# Variants of a Nanobody Against a Bacterial AMP-Binding Enzyme C-Terminal Domain

The surface considered here poses a mixed chemical problem. Within a small area, the target presents acidic side chains (D34, D35 and E39), basic ones (K36, K91 and R95), and greasy or aromatic ones (I3, P33, W37 and F92). Stretches of backbone at M1, I3, K91 and F92 are also open to hydrogen bonding. A binder must therefore satisfy charge, polar backbone and hydrophobic surface at once, with side chains that do not crowd one another.

The target is the C-terminal domain of a bacterial AMP-binding enzyme, a family whose members activate carboxylic acids as adenylates. The binder is a nanobody of 115 residues, numbered sequentially along the chain. Every structure and every binding effect described below was computed, not measured at the bench.

Target sequence: MIIRGGENLFPTEIENVLLEHPSVAEVAVVGLPDDKWGEIVACFARSEPGKSVDREVLHAYCREHLSPQKTPQVWCQVDTFPLTGSGKIQKFALRDGYLAGKYPKL

Starting nanobody sequence: QVQLQESGGGLVQAGGSLRLSCAASGSISSIYRTTWYRQAPGKQREWVATMYSIGIIFYASSVEGRFTLSRDNAKNTVYLQMNSLKPEDTAVYYCNLEIEDDSYWGQGTQVTVSS

A model of the two together, with the target as the first chain:
Amino acid sequence: MIIRGGENLFPTEIENVLLEHPSVAEVAVVGLPDDKWGEIVACFARSEPGKSVDREVLHAYCREHLSPQKTPQVWCQVDTFPLTGSGKIQKFALRDGYLAGKYPKL
Amino acid sequence: QVQLQESGGGLVQAGGSLRLSCAASGSISSIYRTTWYRQAPGKQREWVATMYSIGIIFYASSVEGRFTLSRDNAKNTVYLQMNSLKPEDTAVYYCNLEIEDDSYWGQGTQVTVSS
């Protein structure tokens, strides 16, 4: 759950929309700290082989299917997601890596 | 496993003050987010305030200027200082922590503000 300006947002809703896009192989939606909103919506994406993810394309895609506050404000490329022993994406590790400058922005 | 204990609730006259505590125990890693909610009888749970690990704090408009969040990292405790209390602040107050990718809730503490 992401809390943006006091509003609860749910990453699964946003992830399901993005996974329907043919260029997206894998995605994680994460809350990032923000001095204006408390948290903002961020998308970490891996492209399908032979395709690329484009920030403007994916942003427009979200704006067609989601309300504005649910549309990611931050877009990052990830080749290898941090996983638990059970294979779940560690979203806190994505956040910590982002704050440390680990992930290229789209 | 993490356990939360809220405390500091009670009966207070309008205009008075209370300080709520939310103490975390167990295997505590970095606390990313602390949120206080409240629920009055017959009403839905209401968001009160959120503190993020980077120190940014947001308040509901109904409590802004009267309530203050703070934390003591050495004690794994978050405080909600409630000043200028009003009868409409009467509720059970709940603490919620996000630690890594897990969410934890306390049992709640009753705050009653008499006129």
């Amino acid at each position: 759950m992401i809390i943006r300006g006091g509003e609860n947002l749910f990453p699964t809703e946003i992830e399901n929309v993005l996974l329907e896009h043919p260029s997206v192989a894998e995605v994680a939606v994460v809350g990032l700290p923000d001095d204006k909103w408390g948290e903002i919506v961020a998308c970490f994406a891996r492209s399908e082989p032979g395709k690329s993810v484009d920030r403007e394309v994916l942003h427009a895609y979200c704006r067609e299917h989601l309300s504005p506050q649910k549309t990611p404000q931050v877009w990052c490329q990830v080749d290898t997601f941090p996983l638990t022993g059970s294979g779940k994406i560690q979203k806190f590790a994505l956040r910590d890596g982002y704050l440390a400058g680990k992930y290229p922005k789209l | 496993q993490v356990q939360l204990q809220e405390s500091g609730g009670g009966l207070v006259q309008a205009g008075g003050s209370l300080r709520l505590s939310c103490a975390a125990s167990g295997s505590i890693s970095s606390i990313y987010r602390t949120t206080w909610y409240r629920q009055a009888p017959g009403k839905q749970r209401e968001w009160v305030a959120t503190m993020y690990s980077i120190g940014i704090i947001f308040y509901a408009s109904s409590v802004e200027g009267r309530f203050t969040l703070s934390r003591d990292n050495a004690k794994n405790t978050v405080y909600l200082q409630m000043n200028s209390l009003k009868p409409e602040d009467t509720a059970v107050y709940y603490c919620n922590l996000e630690i890594e990718d897990d969410s934890y809730w306390g049992q709640g503490t009753q705050v009653t503000v008499s006129s």

In the starting model, the first two binder loops, CDR1 and CDR2, lay over the target's strands and the 34–38 loop, while CDR3 reached the helix carrying K91 and F92. Each round below altered the current lead, meaning the best-ranked design up to that point.

## 1. D101P

Binder residue D101, in CDR3, packed against target residues K91 and F92, and its side chain hydrogen-bonded to their backbone. The mutation replaced this acid with proline.

The variant ranked lower than the starting design, which stayed the current lead. The nanobody settled in a different pose, and P101 had no lasting contact with the target. Proline's side chain cannot form hydrogen bonds, which probably contributed to the loss of this anchor.

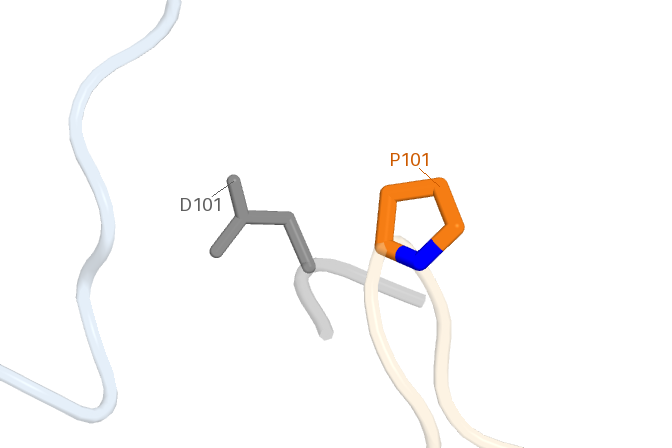
Close-up of D101P with the old binder laid onto the new pose, the old side chain in gray and the new one in orange; no target residue, which would be blue, is close enough to be drawn. Each close-up shows one of several predicted models, with close polar atoms joined by dashes; the text goes by what most predictions agree on, which may be fewer bonds.

## 2. I54L + F58V

Both mutations fell in CDR2. I54 packed on the target's P33, and F58 lay against K36, W37 and G38. Each replacement was another hydrophobic residue, with valine much smaller than phenylalanine.

The pair was predicted to bind far more weakly, and the starting design remained the lead. The model gave no trustworthy placement for either new side chain, so their contacts cannot be described. Valine's smaller nonpolar surface may have mattered, but the two mutations were not separated.

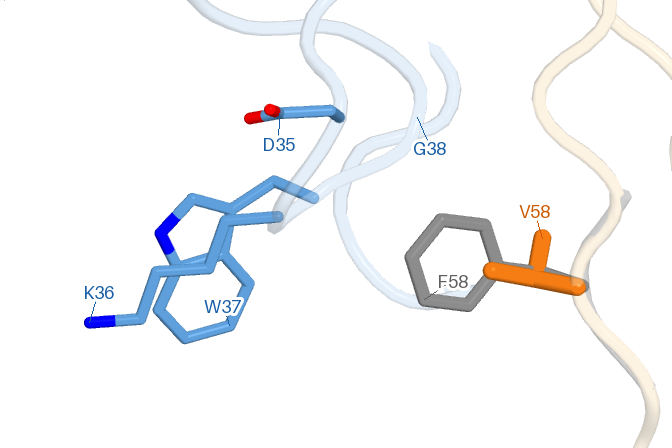
Close-up of F58V, with the variant laid onto the earlier design's pose, near target residues D35, K36, W37 and G38.

## 3. Y32W

In CDR1, Y32 packed against the target's P33, E39 and R95 and also hydrogen-bonded to E39. Tryptophan offered a larger aromatic surface in place of the tyrosine and its hydroxyl.

Predicted binding was stronger, and Y32W became the current lead. W32 kept the packing on all three target residues but not the hydrogen bond to E39. The binder's Y52 now made a hydrogen bond to that glutamate instead. The larger aromatic surface probably helped, with the polar contact taken over by a neighbor.

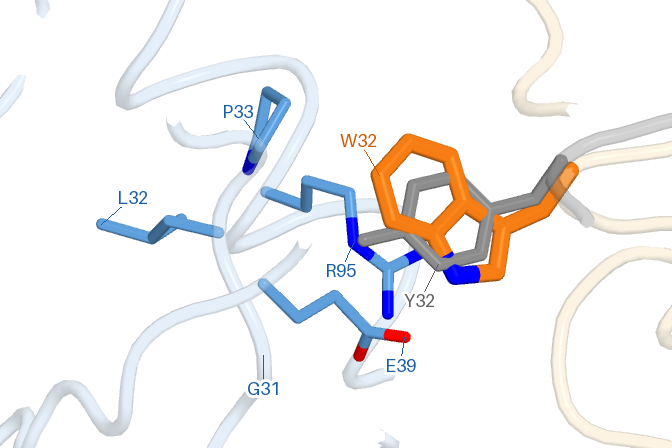
Close-up of Y32W near target residues G31, L32, P33, E39 and R95.

## 4. E100Y

E100, in CDR3, packed on the target's F92. The mutation exchanged a charged side chain for a large aromatic one.

No clear change in predicted binding followed, and the Y32W design was retained. Y100 still packed on F92, and the binder's R33 gained packing on E39, but Y52 lost its hydrogen bond to the backbone of I3. Better-matched aromatic surface may have been offset by that lost bond.

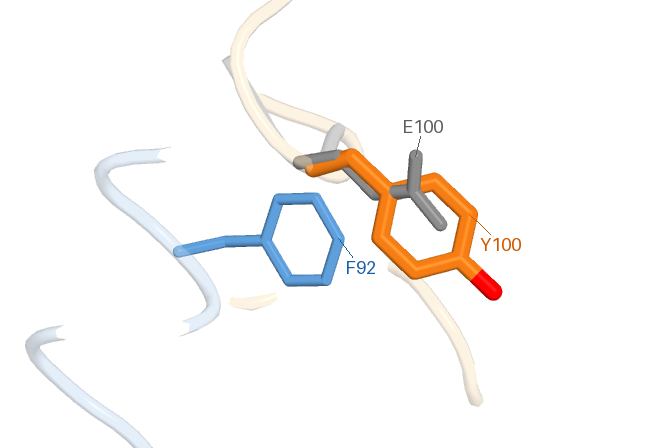
Close-up of E100Y near target residue F92.

## 5. E100D

The same CDR3 glutamate, still packed on F92 in the current lead, was shortened to aspartate. The negative charge was kept.

This version was expected to hurt binding, and it was not carried forward. D100 still packed on F92, so the listed contacts do not account for the drop. Aspartate's shorter side chain may simply have covered the phenylalanine less well.

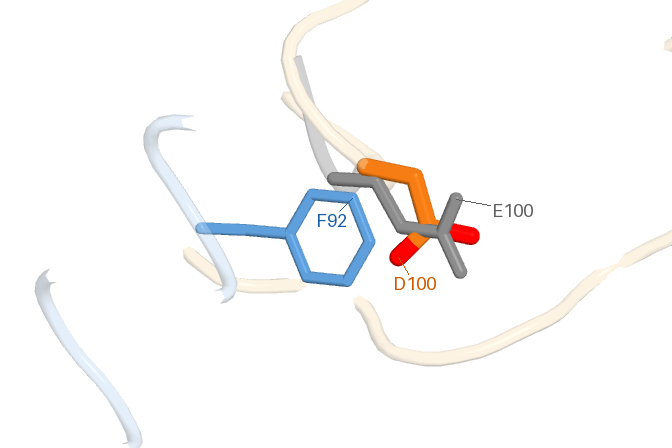
Close-up of E100D near target residue F92.

## 6. D101S

This mutation returned to D101, whose side chain hydrogen-bonded to the backbone of K91 and F92 while packing on both. Serine is small and polar but carries no charge.

The variant ranked far lower than the lead, which did not change. No reliable pose emerged, leaving the fate of the CDR3 contacts unknown. Loss of the negative charge beside a lysine is a plausible cause, since serine can still form hydrogen bonds.

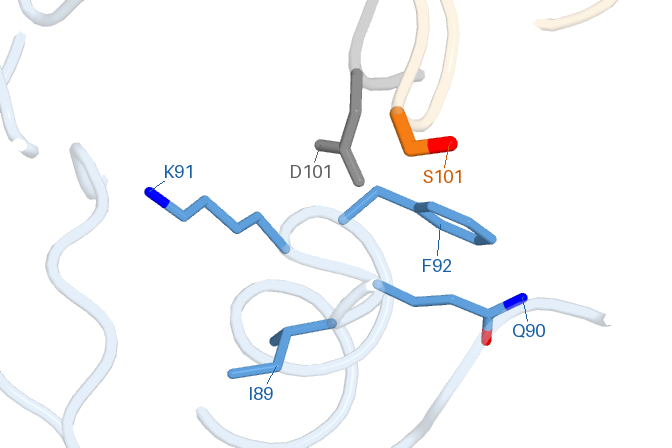
Close-up of D101S near target residues I89, Q90, K91 and F92.

## 7. R33W + Y52D

R33, in CDR1, formed a salt bridge with the target's E39, hydrogen-bonded to the backbone of M1 and packed on I3. Y52, in CDR2, hydrogen-bonded to E39 and to the backbone of I3, and packed on G38 and E39. The mutations turned the arginine into tryptophan and the tyrosine into aspartate.

Predicted binding was much weaker, so the Y32W design stayed in place. The model could not place the pair with confidence. Together the mutations removed a positive charge and added a negative one near E39, which would be expected to cause repulsion. The round does not show which contributed more.

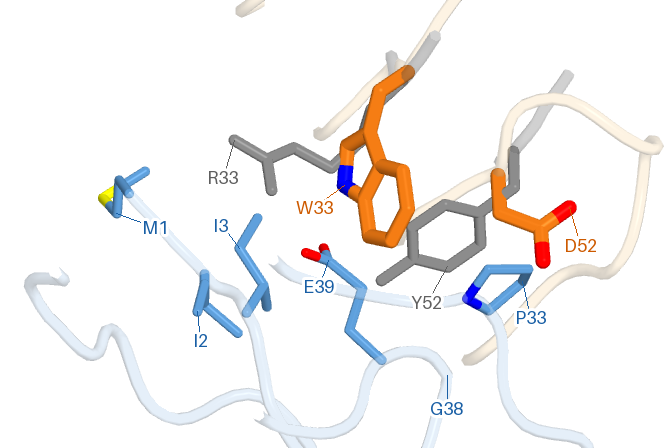
Close-up of R33W and Y52D, with the variant laid onto the earlier design's pose, near target residues M1, I2, I3, P33, G38 and E39.

## 8. E100L

Here E100, the residue resting on F92, became leucine, which is uncharged and hydrophobic.

The variant ranked about level with the lead and did not replace it. L100 kept the packing on F92, while Y52 again lost its hydrogen bond to the backbone of I3. A nonpolar side chain suits phenylalanine, but any benefit may have been canceled by the loss at Y52.

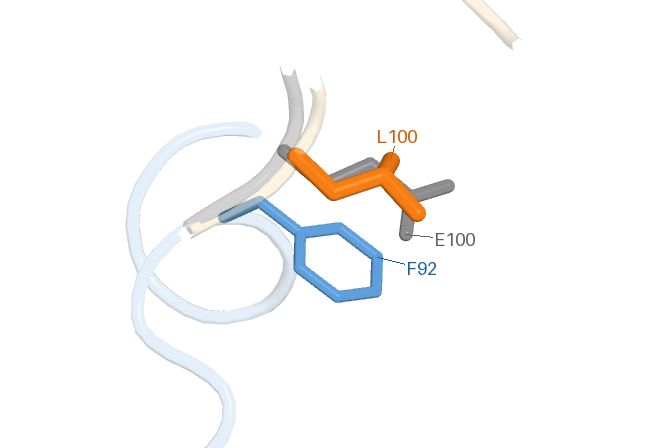
Close-up of E100L near target residue F92.

## 9. Y52Q + D101Y

The two mutations touched separate parts of the interface. Y52 bonded to E39 and the backbone of I3 and packed on G38 and E39; D101 held the backbone of K91 and F92 and packed on both. Glutamine replaced the tyrosine, and tyrosine replaced the aspartate.

The double variant was predicted to bind far more weakly, and the lead was kept. Neither new residue had a dependable pose. The pair gave up an aromatic ring at 52 and a negative charge at 101, and either loss, or both, could lie behind the result.

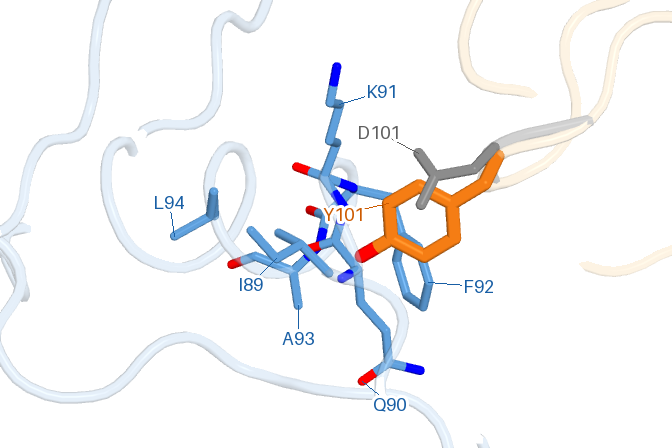
Close-up of D101Y, with the variant laid onto the earlier design's pose, near target residues I89, Q90, K91, F92, A93 and L94.

## 10. W32Y + R33S

W32 packed on P33, E39 and R95. Beside it, R33 made its salt bridge with E39, hydrogen-bonded to the backbone of M1 and packed on I3. One mutation restored the original tyrosine at 32, while the other replaced arginine with small, neutral serine.

This combination ranked far below the lead, which was left unchanged. The nanobody moved to a different site: Y32 packed on target residues R55 and H59 and hydrogen-bonded to R55 and E56, while S33 made only slight contact with H59. Tyrosine at 32 had been compatible with the original pose when R33 was present, so loss of the arginine's charge probably contributed, though the pair does not isolate it.

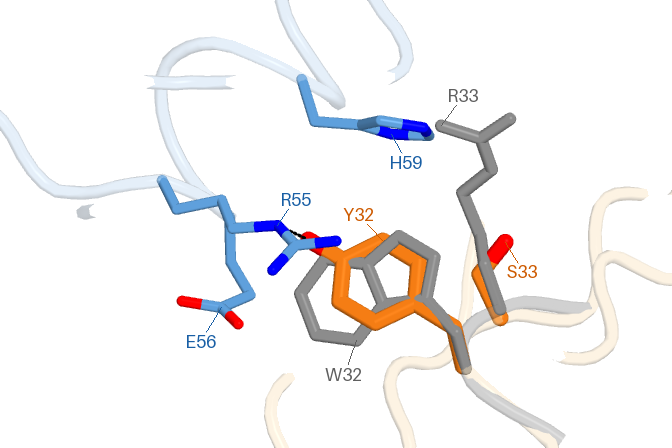
Close-up of W32Y and R33S, with the old binder laid onto the new pose, near target residues R55, E56 and H59.

## 11. D101N

Asparagine is nearly the same size as aspartate and is also polar, but it is neutral. It replaced D101, which packed on K91 and F92 and hydrogen-bonded to their backbone.

Predicted binding fell sharply, and the Y32W design held its place. The new side chain could not be positioned reliably. Because size changed so little, the missing negative charge is the likeliest explanation.

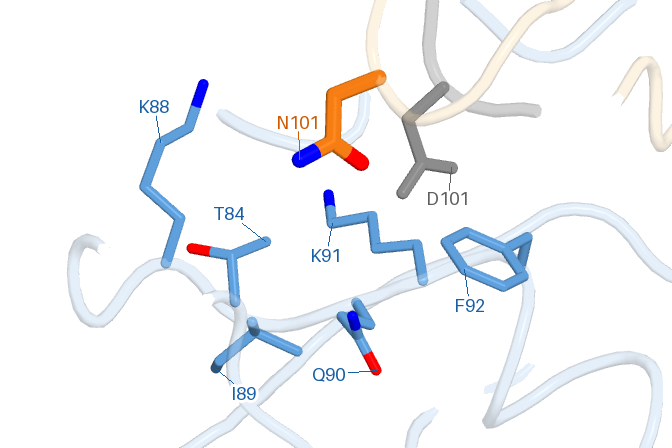
Close-up of D101N near target residues T84, K88, I89, Q90, K91 and F92.

## 12. R33N

R33 joined three features of the target: the acid E39, the backbone of M1 and the greasy side chain of I3. The mutation put a shorter, uncharged asparagine there.

It was expected to hurt binding badly, and the lead stood. No confident placement was obtained for N33. Asparagine can form hydrogen bonds but cannot supply the positive charge for a salt bridge with E39, which probably weakened the interface.

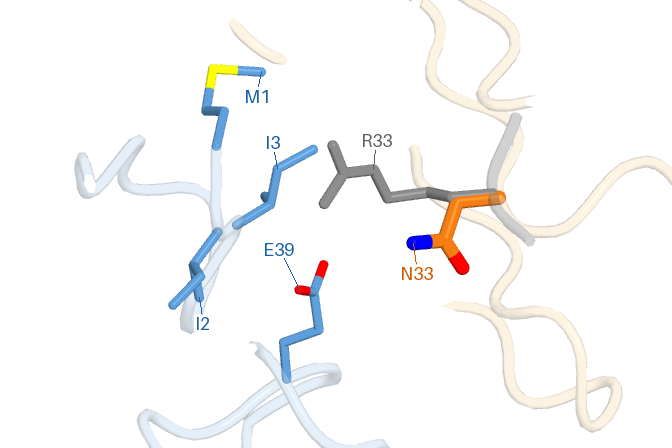
Close-up of R33N, with the variant laid onto the earlier design's pose, near target residues M1, I2, I3 and E39.

## 13. F58W + E98A

F58, in CDR2, packed on K36, W37 and G38. E98, in CDR3, made only marginal contact with M1 and R95. The mutations enlarged the first side chain to tryptophan and cut the second back to alanine, removing its charge.

The pair ranked far lower, leaving the lead as it was. Neither replacement could be placed with confidence. Tryptophan may have been too bulky beside the 34–38 loop, but the loss of E98's negative charge near R95 could also have contributed.

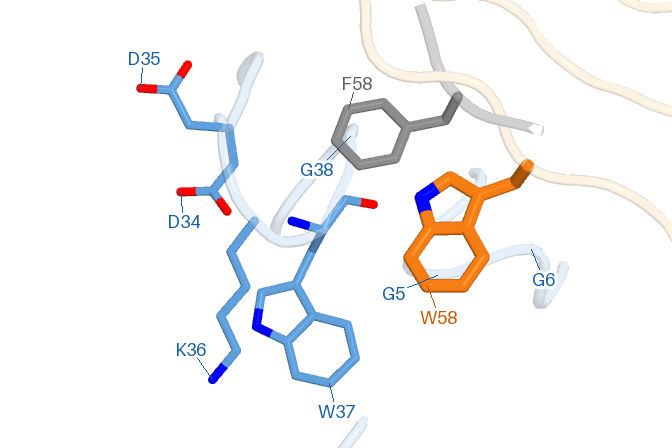
Close-up of F58W near target residues G5, G6, D34, D35, K36, W37 and G38.

## 14. T50S + I54W

Both positions lie in CDR2. T50 only grazed the target's I3, whereas I54 packed on P33. Serine is slightly smaller than threonine, and tryptophan is much larger than isoleucine.

Predicted binding was stronger, and the double variant became the current lead. S50 still grazed I3, and W54 still packed on P33. Elsewhere, Y52 lost its hydrogen bond to the backbone of I3, and F58 no longer packed on K36. Greater aromatic surface against proline is a plausible source of the gain, but the share due to T50S is unknown.

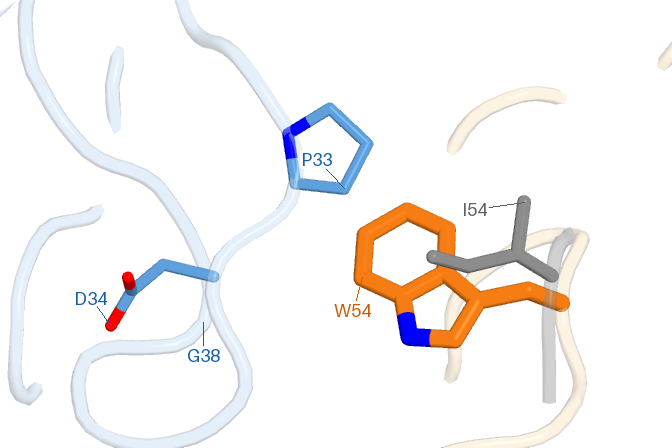
Close-up of I54W near target residues P33, D34 and G38.

## 15. R33I

The CDR1 arginine, with its salt bridge to E39, its bond to the M1 backbone and its packing on I3, was replaced by isoleucine, a purely hydrophobic residue.

The variant was predicted to bind far more weakly and was set aside. Its pose was too uncertain to interpret. Isoleucine could in principle suit I3, but it leaves the charge of E39 unanswered, a likely reason for the fall.

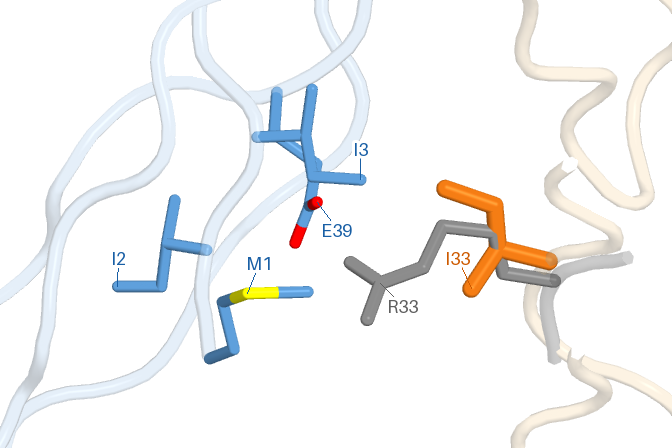
Close-up of R33I near target residues M1, I2, I3 and E39.

## 16. F58L

In the current lead, F58 packed on D35, W37 and G38. Leucine kept the position hydrophobic but removed the aromatic ring.

This mutation was expected to help, and the design carrying it became the current lead. L58 itself packed only on W37. In exchange, R33 gained packing on E39 and I56 gained packing on D35, while W32 lost its packing on P33. The smaller side chain may have let its neighbors settle better, though the contacts do not settle the matter.

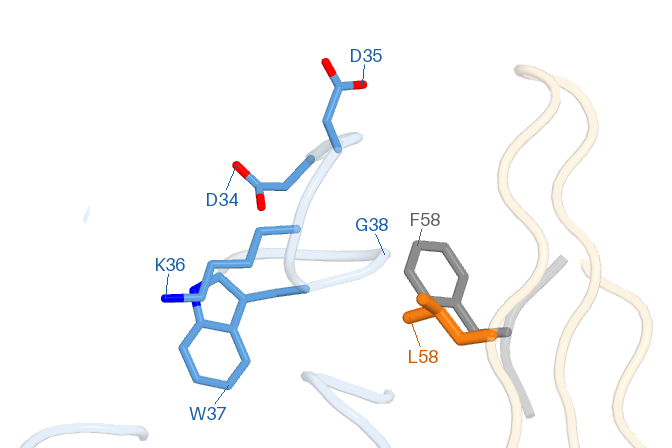
Close-up of F58L near target residues D34, D35, K36, W37 and G38.

## 17. D101E

D101 now packed on Q90, K91 and F92 and hydrogen-bonded to the backbone of the latter two. Glutamate preserved the negative charge on a longer side chain.

The variant ranked lower, and the F58L design remained the lead. E101 retained every listed contact of its predecessor. W54 gained packing on R95, while I56 lost its packing on D35. The added length may have fitted less comfortably, but the contacts at 101 offer no direct explanation.

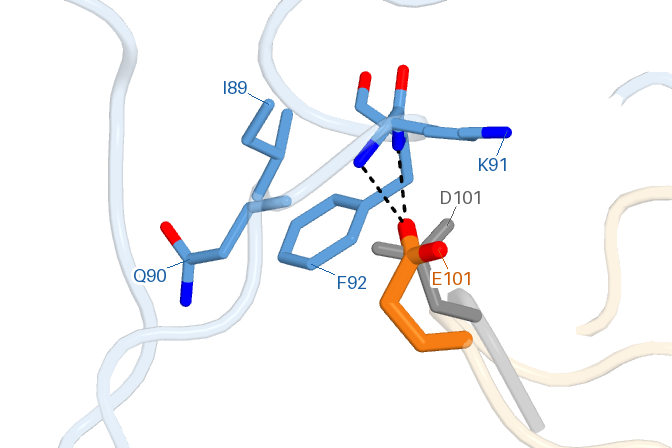
Close-up of D101E near target residues I89, Q90, K91 and F92.

## 18. R33K

Lysine retained the positive charge of R33, which packed on I3 and E39, formed a salt bridge with E39 and hydrogen-bonded to the backbone of M1.

Predicted binding was far weaker, and the lead was unchanged. Yet K33 reproduced all of those contacts, including the salt bridge, so they do not explain the size of the loss. Arginine's larger charged group, with more hydrogen-bonding capacity, may matter here.

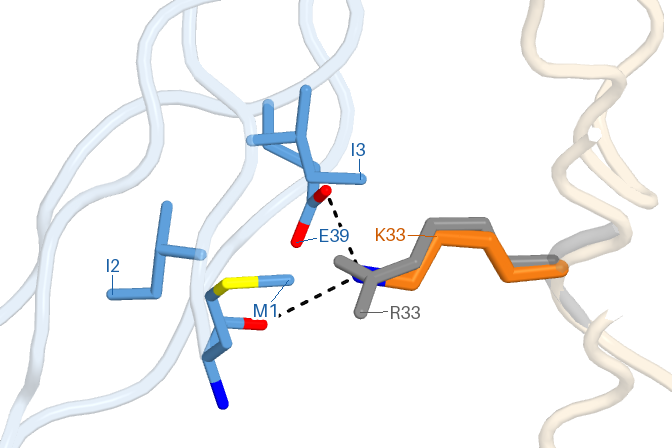
Close-up of R33K near target residues M1, I2, I3 and E39.

## 19. S50M

S50, in CDR2, touched the target's I3 only lightly. Methionine brought a longer, hydrophobic side chain to the same spot.

The variant ranked far lower than the lead, which was kept. M50 did pack on I3, and W47 gained a hydrogen bond to the backbone of G6. However, T35 and W47 lost their packing on I3, and Y37 lost its hydrogen bond to N8. The larger side chain probably displaced neighbors that had shared this surface.

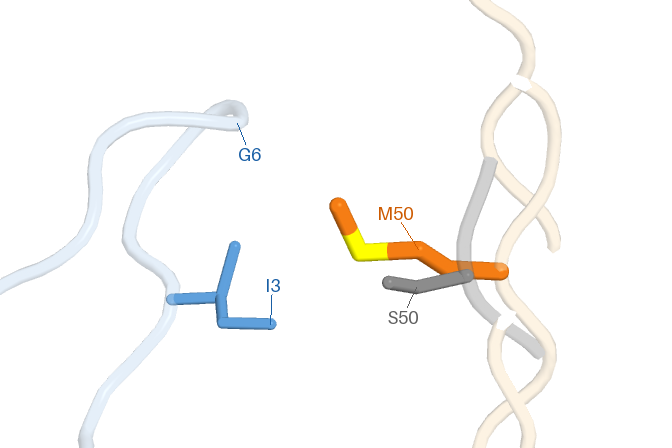
Close-up of S50M near target residues I3 and G6.

## The best design and what the target favors

The best design overall was the one reached in round 16, which carried Y32W, T50S, I54W and F58L. It was predicted to bind far more tightly than the starting nanobody, with a confidently modeled interface.

Final nanobody sequence: QVQLQESGGGLVQAGGSLRLSCAASGSISSIWRTTWYRQAPGKQREWVASMYSWGIILYASSVEGRFTLSRDNAKNTVYLQMNSLKPEDTAVYYCNLEIEDDSYWGQGTQVTVSS

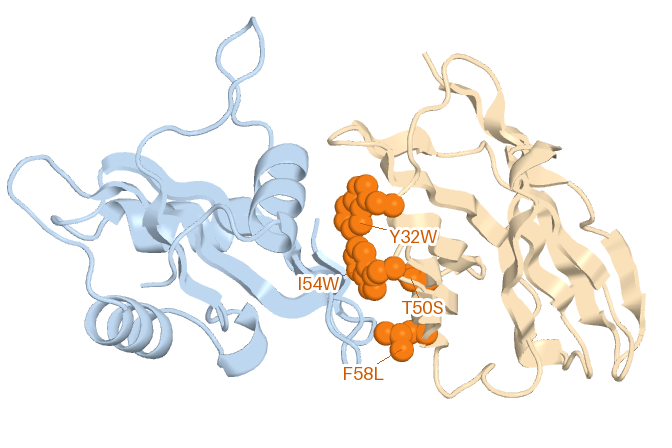
The whole final complex, with the target in pale blue, the binder in pale orange and the side chains that differ from the start shown as orange spheres.

The predictions favor two charged anchors. At 33, arginine faced E39, I3 and the backbone of M1. Every tested replacement ranked far lower, although tryptophan and serine were tried only alongside other mutations. Lysine's failure suggests that positive charge alone is not enough. At 101, aspartate served K91 and F92. Neutral replacements ranked lower, most of them by a wide margin, and even glutamate lost ground, so both charge and length appear to matter.

Around these anchors, the site favored fitted hydrophobic surface. Tryptophan at 32 was supported by a single-mutation comparison. Tryptophan at 54, facing P33, looked favorable, but it arrived with T50S. Leucine at 58, against W37, outranked phenylalanine; valine and tryptophan did poorly there, but only in pairs. Position 50 favored a small residue, and methionine should be avoided in this setting.

Position 100 was more tolerant. Glutamate, tyrosine and leucine ranked about equally against F92, while the shorter aspartate ranked lower. Y52 is best kept for its contacts with E39, G38 and I3, though its replacements were never tested alone. Overall, the predictions favor keeping R33 and D101, adding aromatic or greasy surface where there is room, and avoiding bulk that displaces neighboring contacts.